Nanobody mutations against a Flavobacteriaceae DUF4325 domain-containing protein

One helical tyrosine stands out at this site, since the starting nanobody meets it with CDR1, CDR2 and framework residues at once. The target is a DUF4325 domain-containing protein from Flavobacteriaceae, possibly just one domain of it. All structures and binding effects here are computed, and none is measured.

Target: MIQIELNKKYGPVISDEESKLIYDELINLIDNNKTVKLNFKDIITMSTKSAKRIFGEIYFKMKPEDFYNRIIIENASSILQEIIYDSIINYSEGENK

Starting nanobody: QVQLVESGGGLVQAGGSLRLSCAASGYTYSVLAVGWFRQAPGKEREGVAAMNLIFGTTLYADSVKGRFTISRDKGKNTVYLQMDSLKPEDTATYYCAAGRKESLSPDADHWGQGTQVTVSS

The two are predicted to dock like this:
């Protein structure tokens, strides 16, 4: 299991540029059959665009069962949870249909 | 196609414990939450416990808080309801459900056929 401490690698606001780095790291880990724990402690927010890049794309790349077993999201605030949830629900309406 | 099959029901004395299992298969991309509901004869179906599959956050009915625990097996698509300190009023048919959001409202998209739990005095 690979653990990523987002607050140590990135600021309290995840920028759109940083979201590209997070996505690239996740894709590499997923393609190498890793389980990933993302720690959102002390992360205040990210844009809808960033959330779609990270989570919307990953969720639909993986089967739902694989996502729930291999992507573990910890310590996200209720605000971040809504942003992430919305990014997954609304992704099929976006650019990568 | 989403399929949900409950098991683990039975007869138990008050104060006892049971663990219900829900074998789930065929999850679609719209299944983001799972839950347990119950219905006693002559009563409306009510939510017991629910879990968000993305974040693992849980909800419980006030009547079961501290006694019941929803959980999920990471390696298998099996959802559990651990029921401790059972009371006669917990007697009901218990249903596994799946949908878009964790909720105690009985409006889930997918339902199992149910398993009977009977708690005797």
């Amino acid at each position: 299991m690979i653990q990523i401490e987002l607050n140590k690698k990135y600021g309290p606001v995840i920028s759109d540029e940083e979201s590209k780095l997070i996505y690239d790291e996740l894709i590499n880990l997923i393609d190498n059959n890793k389980t990933v724990k993302l720690n959102f402690k002390d992360i205040i927010t990210m844009s809808t665009k960033s959330a779609k890049r990270i989570f919307g794309e990953i969720y639909f790349k993986m089967k739902p069962e694989d996502f729930y077993n291999r992507i573990i999201i910890e310590n996200a605030s209720s605000i971040l949870q809504e942003i992430i949830y919305d990014s997954i629900i609304n992704y099929s309406e976006g650019e990568n249909k | 196609q989403v399929q949900l099959v409950e098991s683990g029901g039975g007869l138990v004395q008050a104060g006892g414990s049971l663990r219900l299992s829900c074998a789930a298969s065929g999850y679609t991309y719209s299944v983001l939450a799972v839950g347990w509901f119950r219905q006693a004869p002559g009563k409306e179906r009510e939510g017991v416990a629910a879990m968000n599959l993305i974040f693992g956050t849980t909800l419980y009915a006030d009547s079961v808080k501290g006694r019941f625990t929803i959980s999920r097996d990471k390696g298998k698509n099996t959802v559990y309801l651990q029921m401790d300190s059972l009371k006669p009023e917990d007697t009901a048919t218990y249903y596994c459900a799946a949908g878009r959001k964790e909720s105690l409202s009985p409006d889930a998209d997918h339902w199992g056929q149910g398993t009977q739990v009977t708690v005797s005095s």

Numbering runs sequentially along each chain, not by an antibody scheme. Mutations are always in the binder, and each variant is compared with the template, the best design so far.

1. If I54T is introduced, binding is predicted to weaken. Ile54 in CDR2 rests against target Ile88, whereas threonine only grazes it and the neighbouring Phe67, Tyr68 and Ile73. A smaller, polar side chain probably suits this greasy patch poorly.

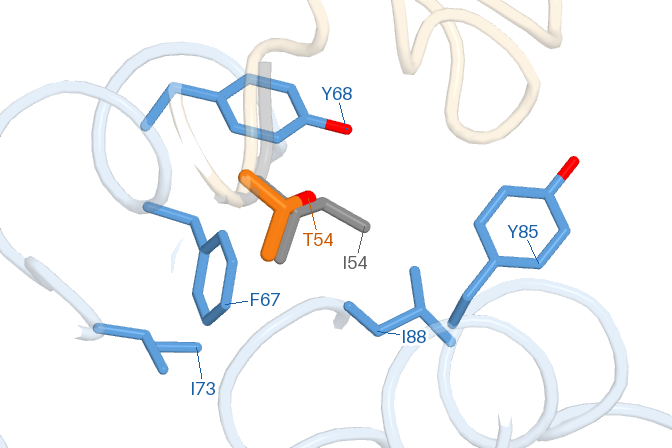
I54T beside target Phe67, Tyr68, Ile73, Tyr85 and Ile88, with the old side chain gray, the new one orange and the target blue. The close-ups each come from a single predicted structure, whose polar contacts are dashed; only those that persist from model to model count as bonds in the text.

2. With T28S/V34M, predicted affinity falls. In CDR1, either residue at 28 just brushes target Tyr59 and Pro64, and neither at 34 makes lasting contact. Binder Ile54 loses target Ile88, but the mutated positions offer no direct explanation.

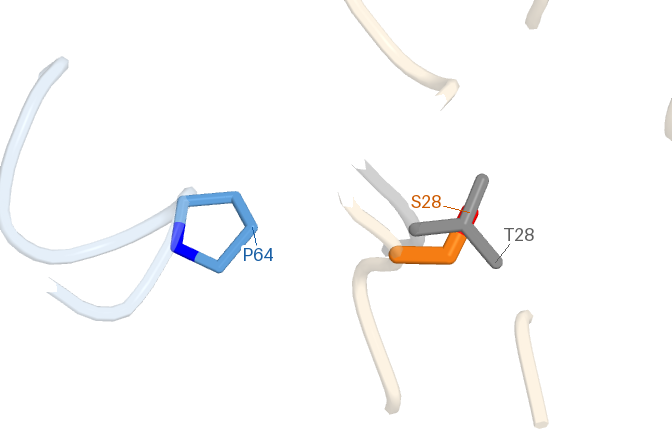
T28S near target Pro64.

3. Under T28S/K101R, computed affinity hardly moves. Arginine at CDR3 position 101 keeps lysine's salt bridge to target Glu82 and adds contact with Tyr85, while Ser28 stays peripheral. Binder Ile54 again loses target Ile88, so that loss need not be costly. The template stays.

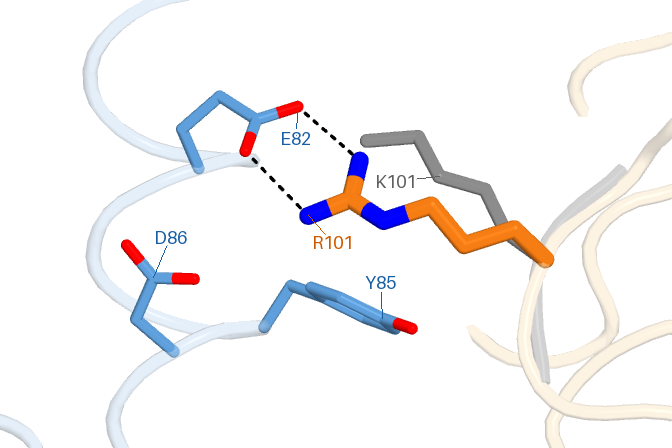
K101R with target Glu82, Tyr85 and Asp86.

4. The predicted effect of T28S/S105G is about neutral. Position 28 still skims the target, and CDR3 position 105 has no steady contact as serine or glycine. Two neutral pairs containing T28S make V34M the likelier problem in variant 2, though it is not tested alone.

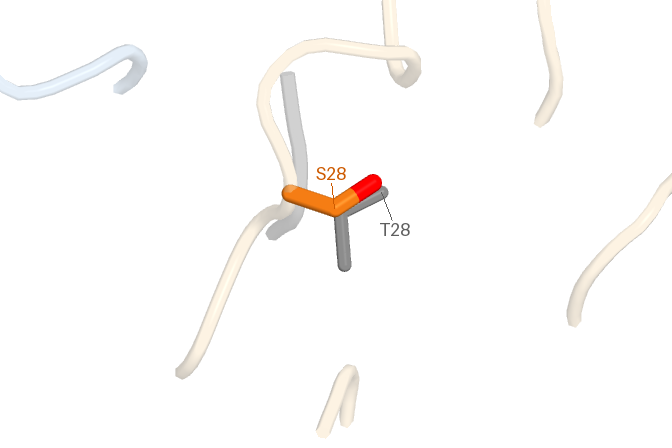
T28S, with no target residue close enough to draw.

5. Given Y29W/I54M, the model expects diminished binding. Tyr29 in CDR1 lies against target Tyr59, Phe60 and Pro64 and hydrogen-bonds to Tyr59 and the Met62 backbone; tryptophan keeps only the Phe60 contact. Met54 reaches more of the target's hydrophobic patch than isoleucine does. The lost tyrosine interactions may outweigh that, but the two effects cannot be separated.

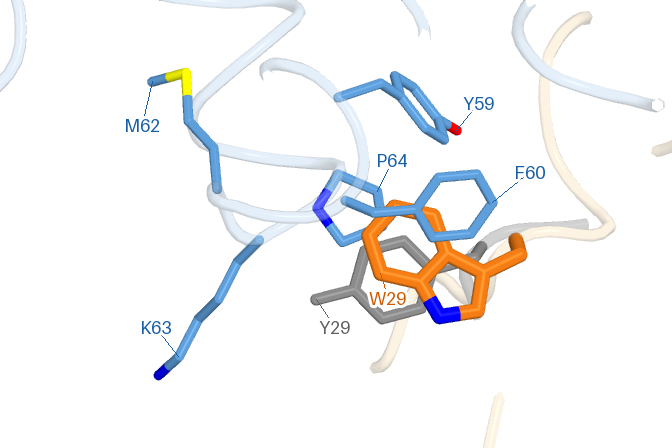
Y29W with target Tyr59, Phe60, Met62, Lys63 and Pro64.

6. If S30G/G99M is introduced, binding is predicted to improve. Ser30 has no steady contact, but Gly30 makes a backbone hydrogen bond to target Tyr59, replacing the one from binder Tyr29. Binder Leu32 gains target Tyr68 and Ile88, and Ile54 shifts from Ile88 to Tyr68. Position 99 in CDR3 stays out of steady contact. Glycine's flexibility may let CDR1 settle differently, though either mutation could be responsible. Both enter the template.

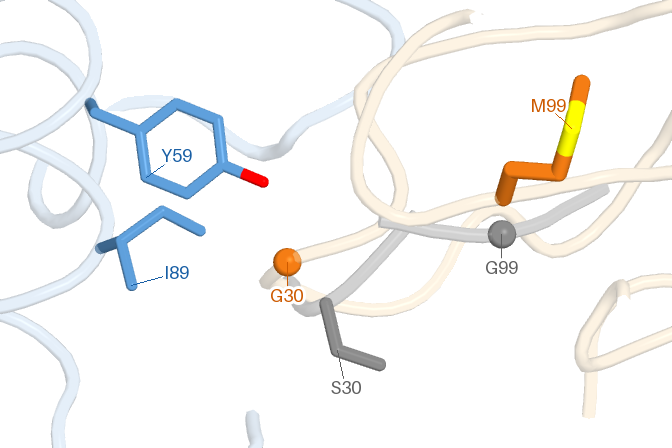
S30G/G99M with target Tyr59 and Ile89.

7. With Y27V/I54T, predicted affinity falls sharply. In the template, Tyr27 of CDR1 leans on target Tyr68, and Ile54 on Phe67 and Tyr68. The variant cannot be placed reliably, so its contacts are unknown. Shrinking two side chains around the same target ring is a plausible cause.

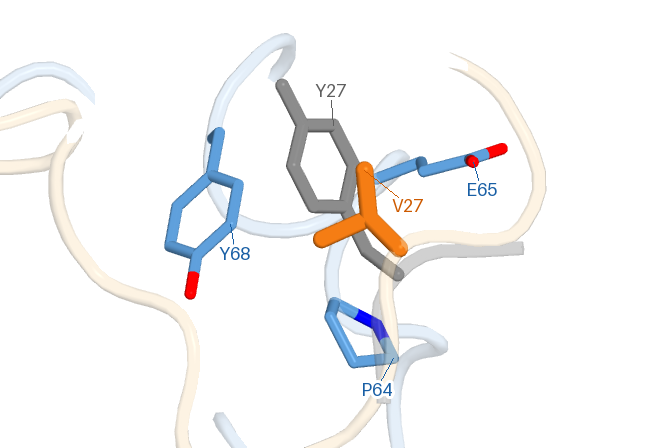
Y27V with target Pro64, Glu65 and Tyr68.

8. Under Y27G, computed affinity moves downward. Glycine has no side chain to cover target Tyr68, and binder Ile54 also slips off Phe67. This single mutation shows that Tyr27 contributes in the model, probably through its ring.

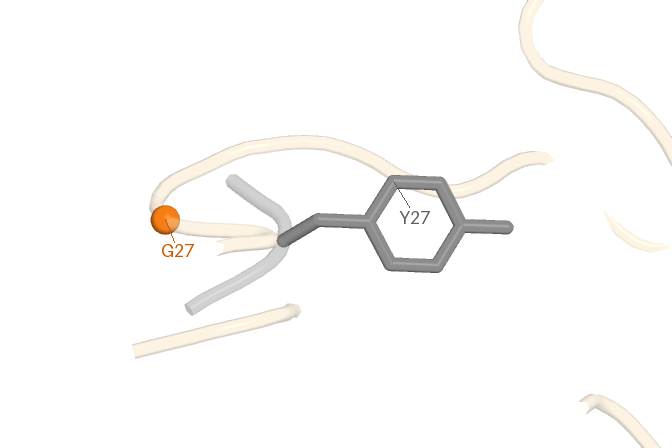
Y27G, with the old binder laid onto the new pose and no target residue close enough to draw.

9. The predicted effect of T28V/F55N is a large reduction. No trustworthy pose emerges. Thr28 is marginal to the interface, whereas Phe55 in CDR2 nestles against target Ile73, Gln81 and Ile84. A small polar amide in that largely hydrophobic spot is the main suspect, although valine's share is unknown.

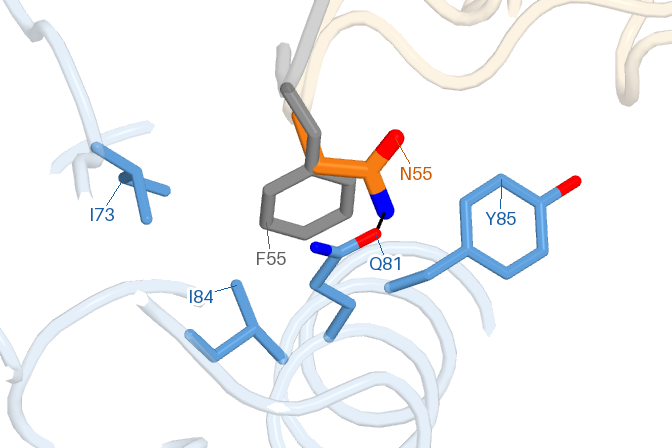
F55N with target Ile73, Gln81, Ile84 and Tyr85.

10. Given I54Y/F55H, the model expects greatly diminished binding. Again the complex is too uncertain to read. Tyrosine may crowd target Phe67 and Tyr68, where Ile54 sits, and histidine is a more polar partner for target Ile73 and Ile84 than Phe55 is. Simply offering rings appears insufficient.

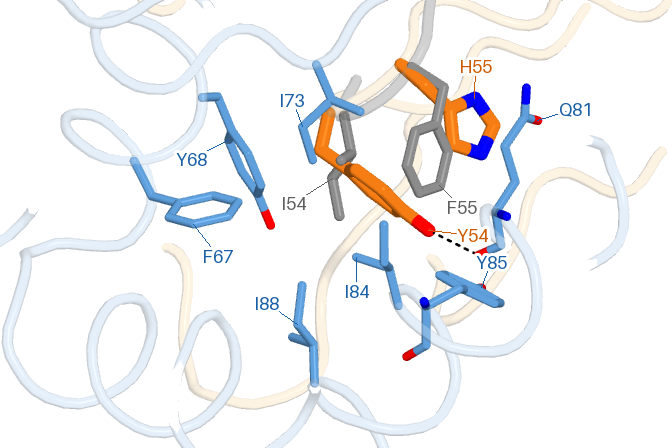
I54Y/F55H with target Phe67, Tyr68, Ile73, Gln81, Ile84, Tyr85 and Ile88.

11. If L32V is introduced, binding is predicted to improve. Leu32 in CDR1 touches target Tyr59, Tyr68, Tyr85, Ile88 and Ile89, while valine retains only Tyr85. Binder Tyr29 also loses target Pro64, and Arg100 loses Ile89. The contacts do not explain the gain, a reminder that touching more is not necessarily fitting better. Val32 joins the template.

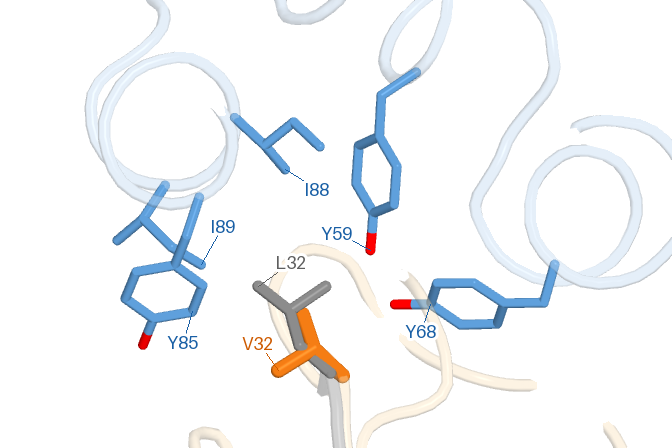
L32V with target Tyr59, Tyr68, Tyr85, Ile88 and Ile89.

12. With V32Y/N52S, predicted affinity rises. Tyr32 extends beyond target Tyr85 to Tyr59, Ile88, Ile89 and Glu93, and hydrogen-bonds to Glu93. CDR2 position 52 has no steady contact before or after. Binder Tyr29 regains target Pro64 and bonds to the Phe60 backbone, Ile54 returns to Ile88, and Gly30 gives up its bond to Tyr59. A ring with a polar tip seems suited to this hydrophobic surface with an acidic edge, though N52S may contribute. Both are carried forward.

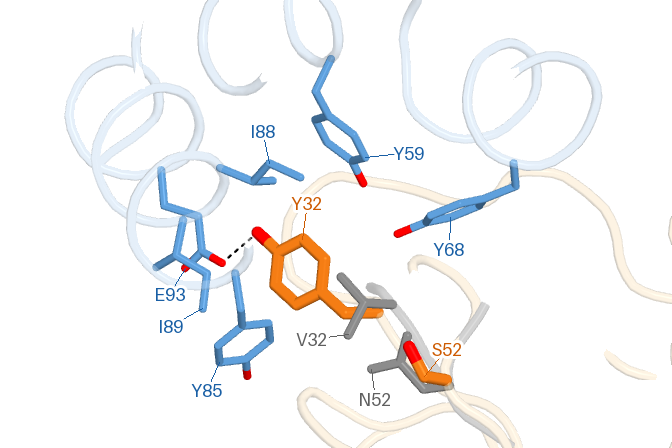
V32Y/N52S with target Tyr59, Tyr68, Tyr85, Ile88, Ile89 and Glu93.

13. Under Y29N/K101R, computed affinity moves downward. Asn29 only skims target Tyr59, Pro64 and Ser92, losing tyrosine's packing and its bond to the Phe60 backbone. Arg101 contacts target Glu82 and Tyr85 as lysine does. Target Tyr85 also swaps partners, losing binder Tyr32 and Arg100 and gaining Ser52, Phe55 and Glu102. Either the missing ring or this rearrangement could be the cost.

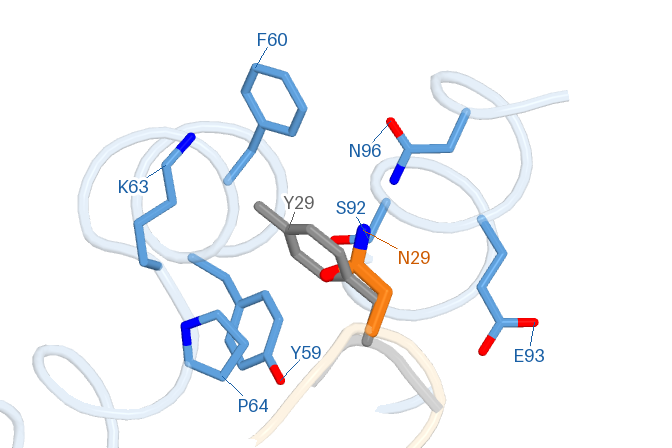
Y29N with target Tyr59, Phe60, Lys63, Pro64, Ser92, Glu93 and Asn96.

14. The predicted effect of Y32L is a reduction. Leucine keeps target Tyr59, Tyr85, Ile88 and Ile89 but loses Glu93, hydrogen bond included, and new bonds elsewhere do not compensate. Tyrosine's reach to that acid probably matters. Leucine has now trailed both a smaller and a larger residue, so size alone cannot explain this position.

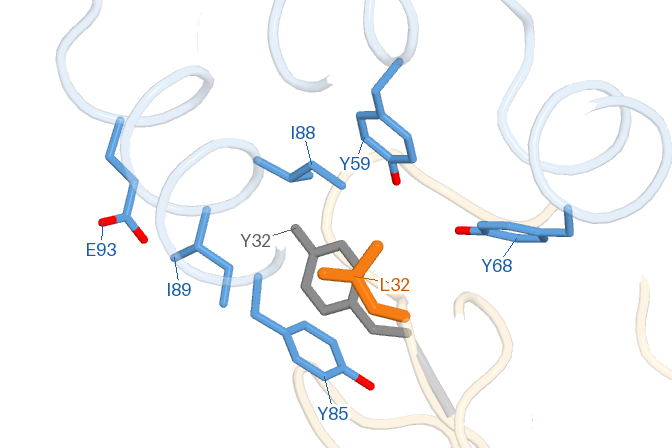
Y32L with target Tyr59, Tyr68, Tyr85, Ile88, Ile89 and Glu93.

15. Given T28S/Y29H, the model expects diminished binding. His29 holds target Tyr59 and Pro64 but loses Ser92 and Phe60, along with the backbone hydrogen bond. Ser28 remains marginal. Since T28S appeared tolerable earlier, histidine's shorter reach is the likelier cause.

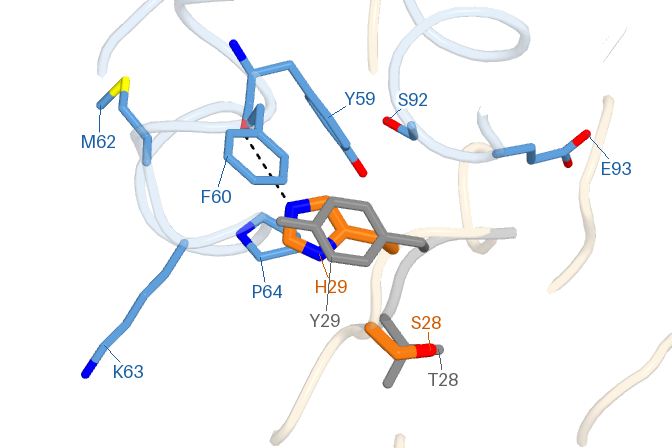
T28S/Y29H with target Tyr59, Phe60, Met62, Lys63, Pro64, Ser92 and Glu93.

16. If G30S/K101R is introduced, binding is predicted to weaken. Either residue at 30 only brushes target Glu93, and Arg101 preserves the Glu82 salt bridge. As in variant 13, target Tyr85 loses binder Tyr32 and the backbone bond from Arg100. Both variants carry K101R, so arginine may be disruptive in this template, and the drop cannot be pinned on losing glycine.

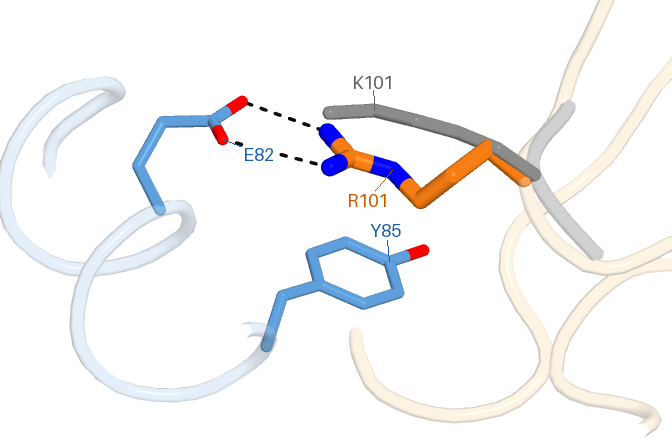
K101R with target Glu82 and Tyr85.

17. With L53I, predicted affinity falls sharply. Both isomers at this CDR2 position touch target Tyr68, but the neighbouring framework lets go: binder Arg72 loses its packing against Tyr68 and its hydrogen bond to Asn69, and Gly75 loses its backbone bond to Asn69. Isoleucine branches closer to the backbone, which may disturb how this region seats.

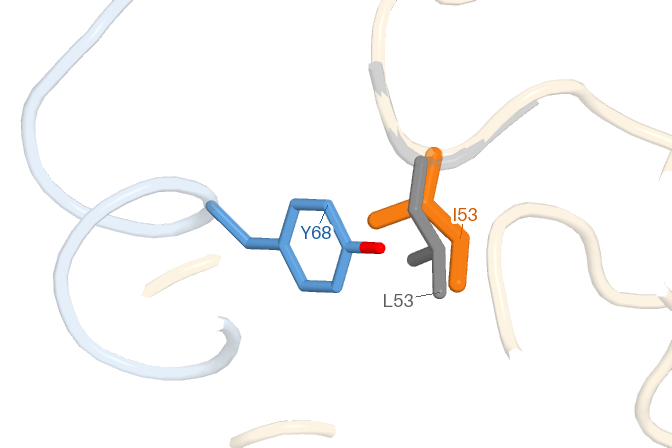
L53I with target Tyr68.

The best design overall is variant 12, carrying S30G/L32Y/N52S/G99M relative to the start. It has a confidently modelled interface and is predicted to bind far better than the starting nanobody.

Final nanobody: QVQLVESGGGLVQAGGSLRLSCAASGYTYGVYAVGWFRQAPGKEREGVAAMSLIFGTTLYADSVKGRFTISRDKGKNTVYLQMDSLKPEDTATYYCAAMRKESLSPDADHWGQGTQVTVSS

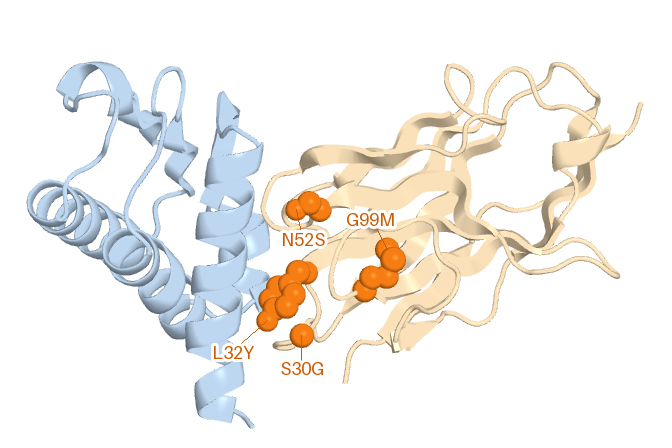
The final complex, with the target pale blue, the binder pale orange and side chains that differ from the start as orange spheres.

For this target, the predictions favor three tyrosines in CDR1: Tyr27 against target Glu65 and Tyr68, Tyr29 across Tyr59, Phe60 and Pro64, and Tyr32 spanning the Tyr85–Ile89 surface to reach Glu93. In CDR2 they favor hydrophobic side chains of particular shapes: Leu53 on target Tyr68, Ile54 on Ile88, and Phe55 against Ile73 and Ile84. The evidence for Tyr29 and Phe55 comes only from paired mutations.

Polar contacts complete the modelled interface. Binder Arg72, Gly75 and Asn77 hydrogen-bond to target Asn69, while Arg100 and Lys101 pair with target Glu93 and Glu82. Gly30 with Met99, and Ser52 alongside Tyr32, are worth keeping as they arrived, since their individual roles are unresolved. The predictions argue against stripping the CDR1 rings, putting polar residues at 54 or 55, or assuming that a swap as mild as leucine to isoleucine at 53 is harmless.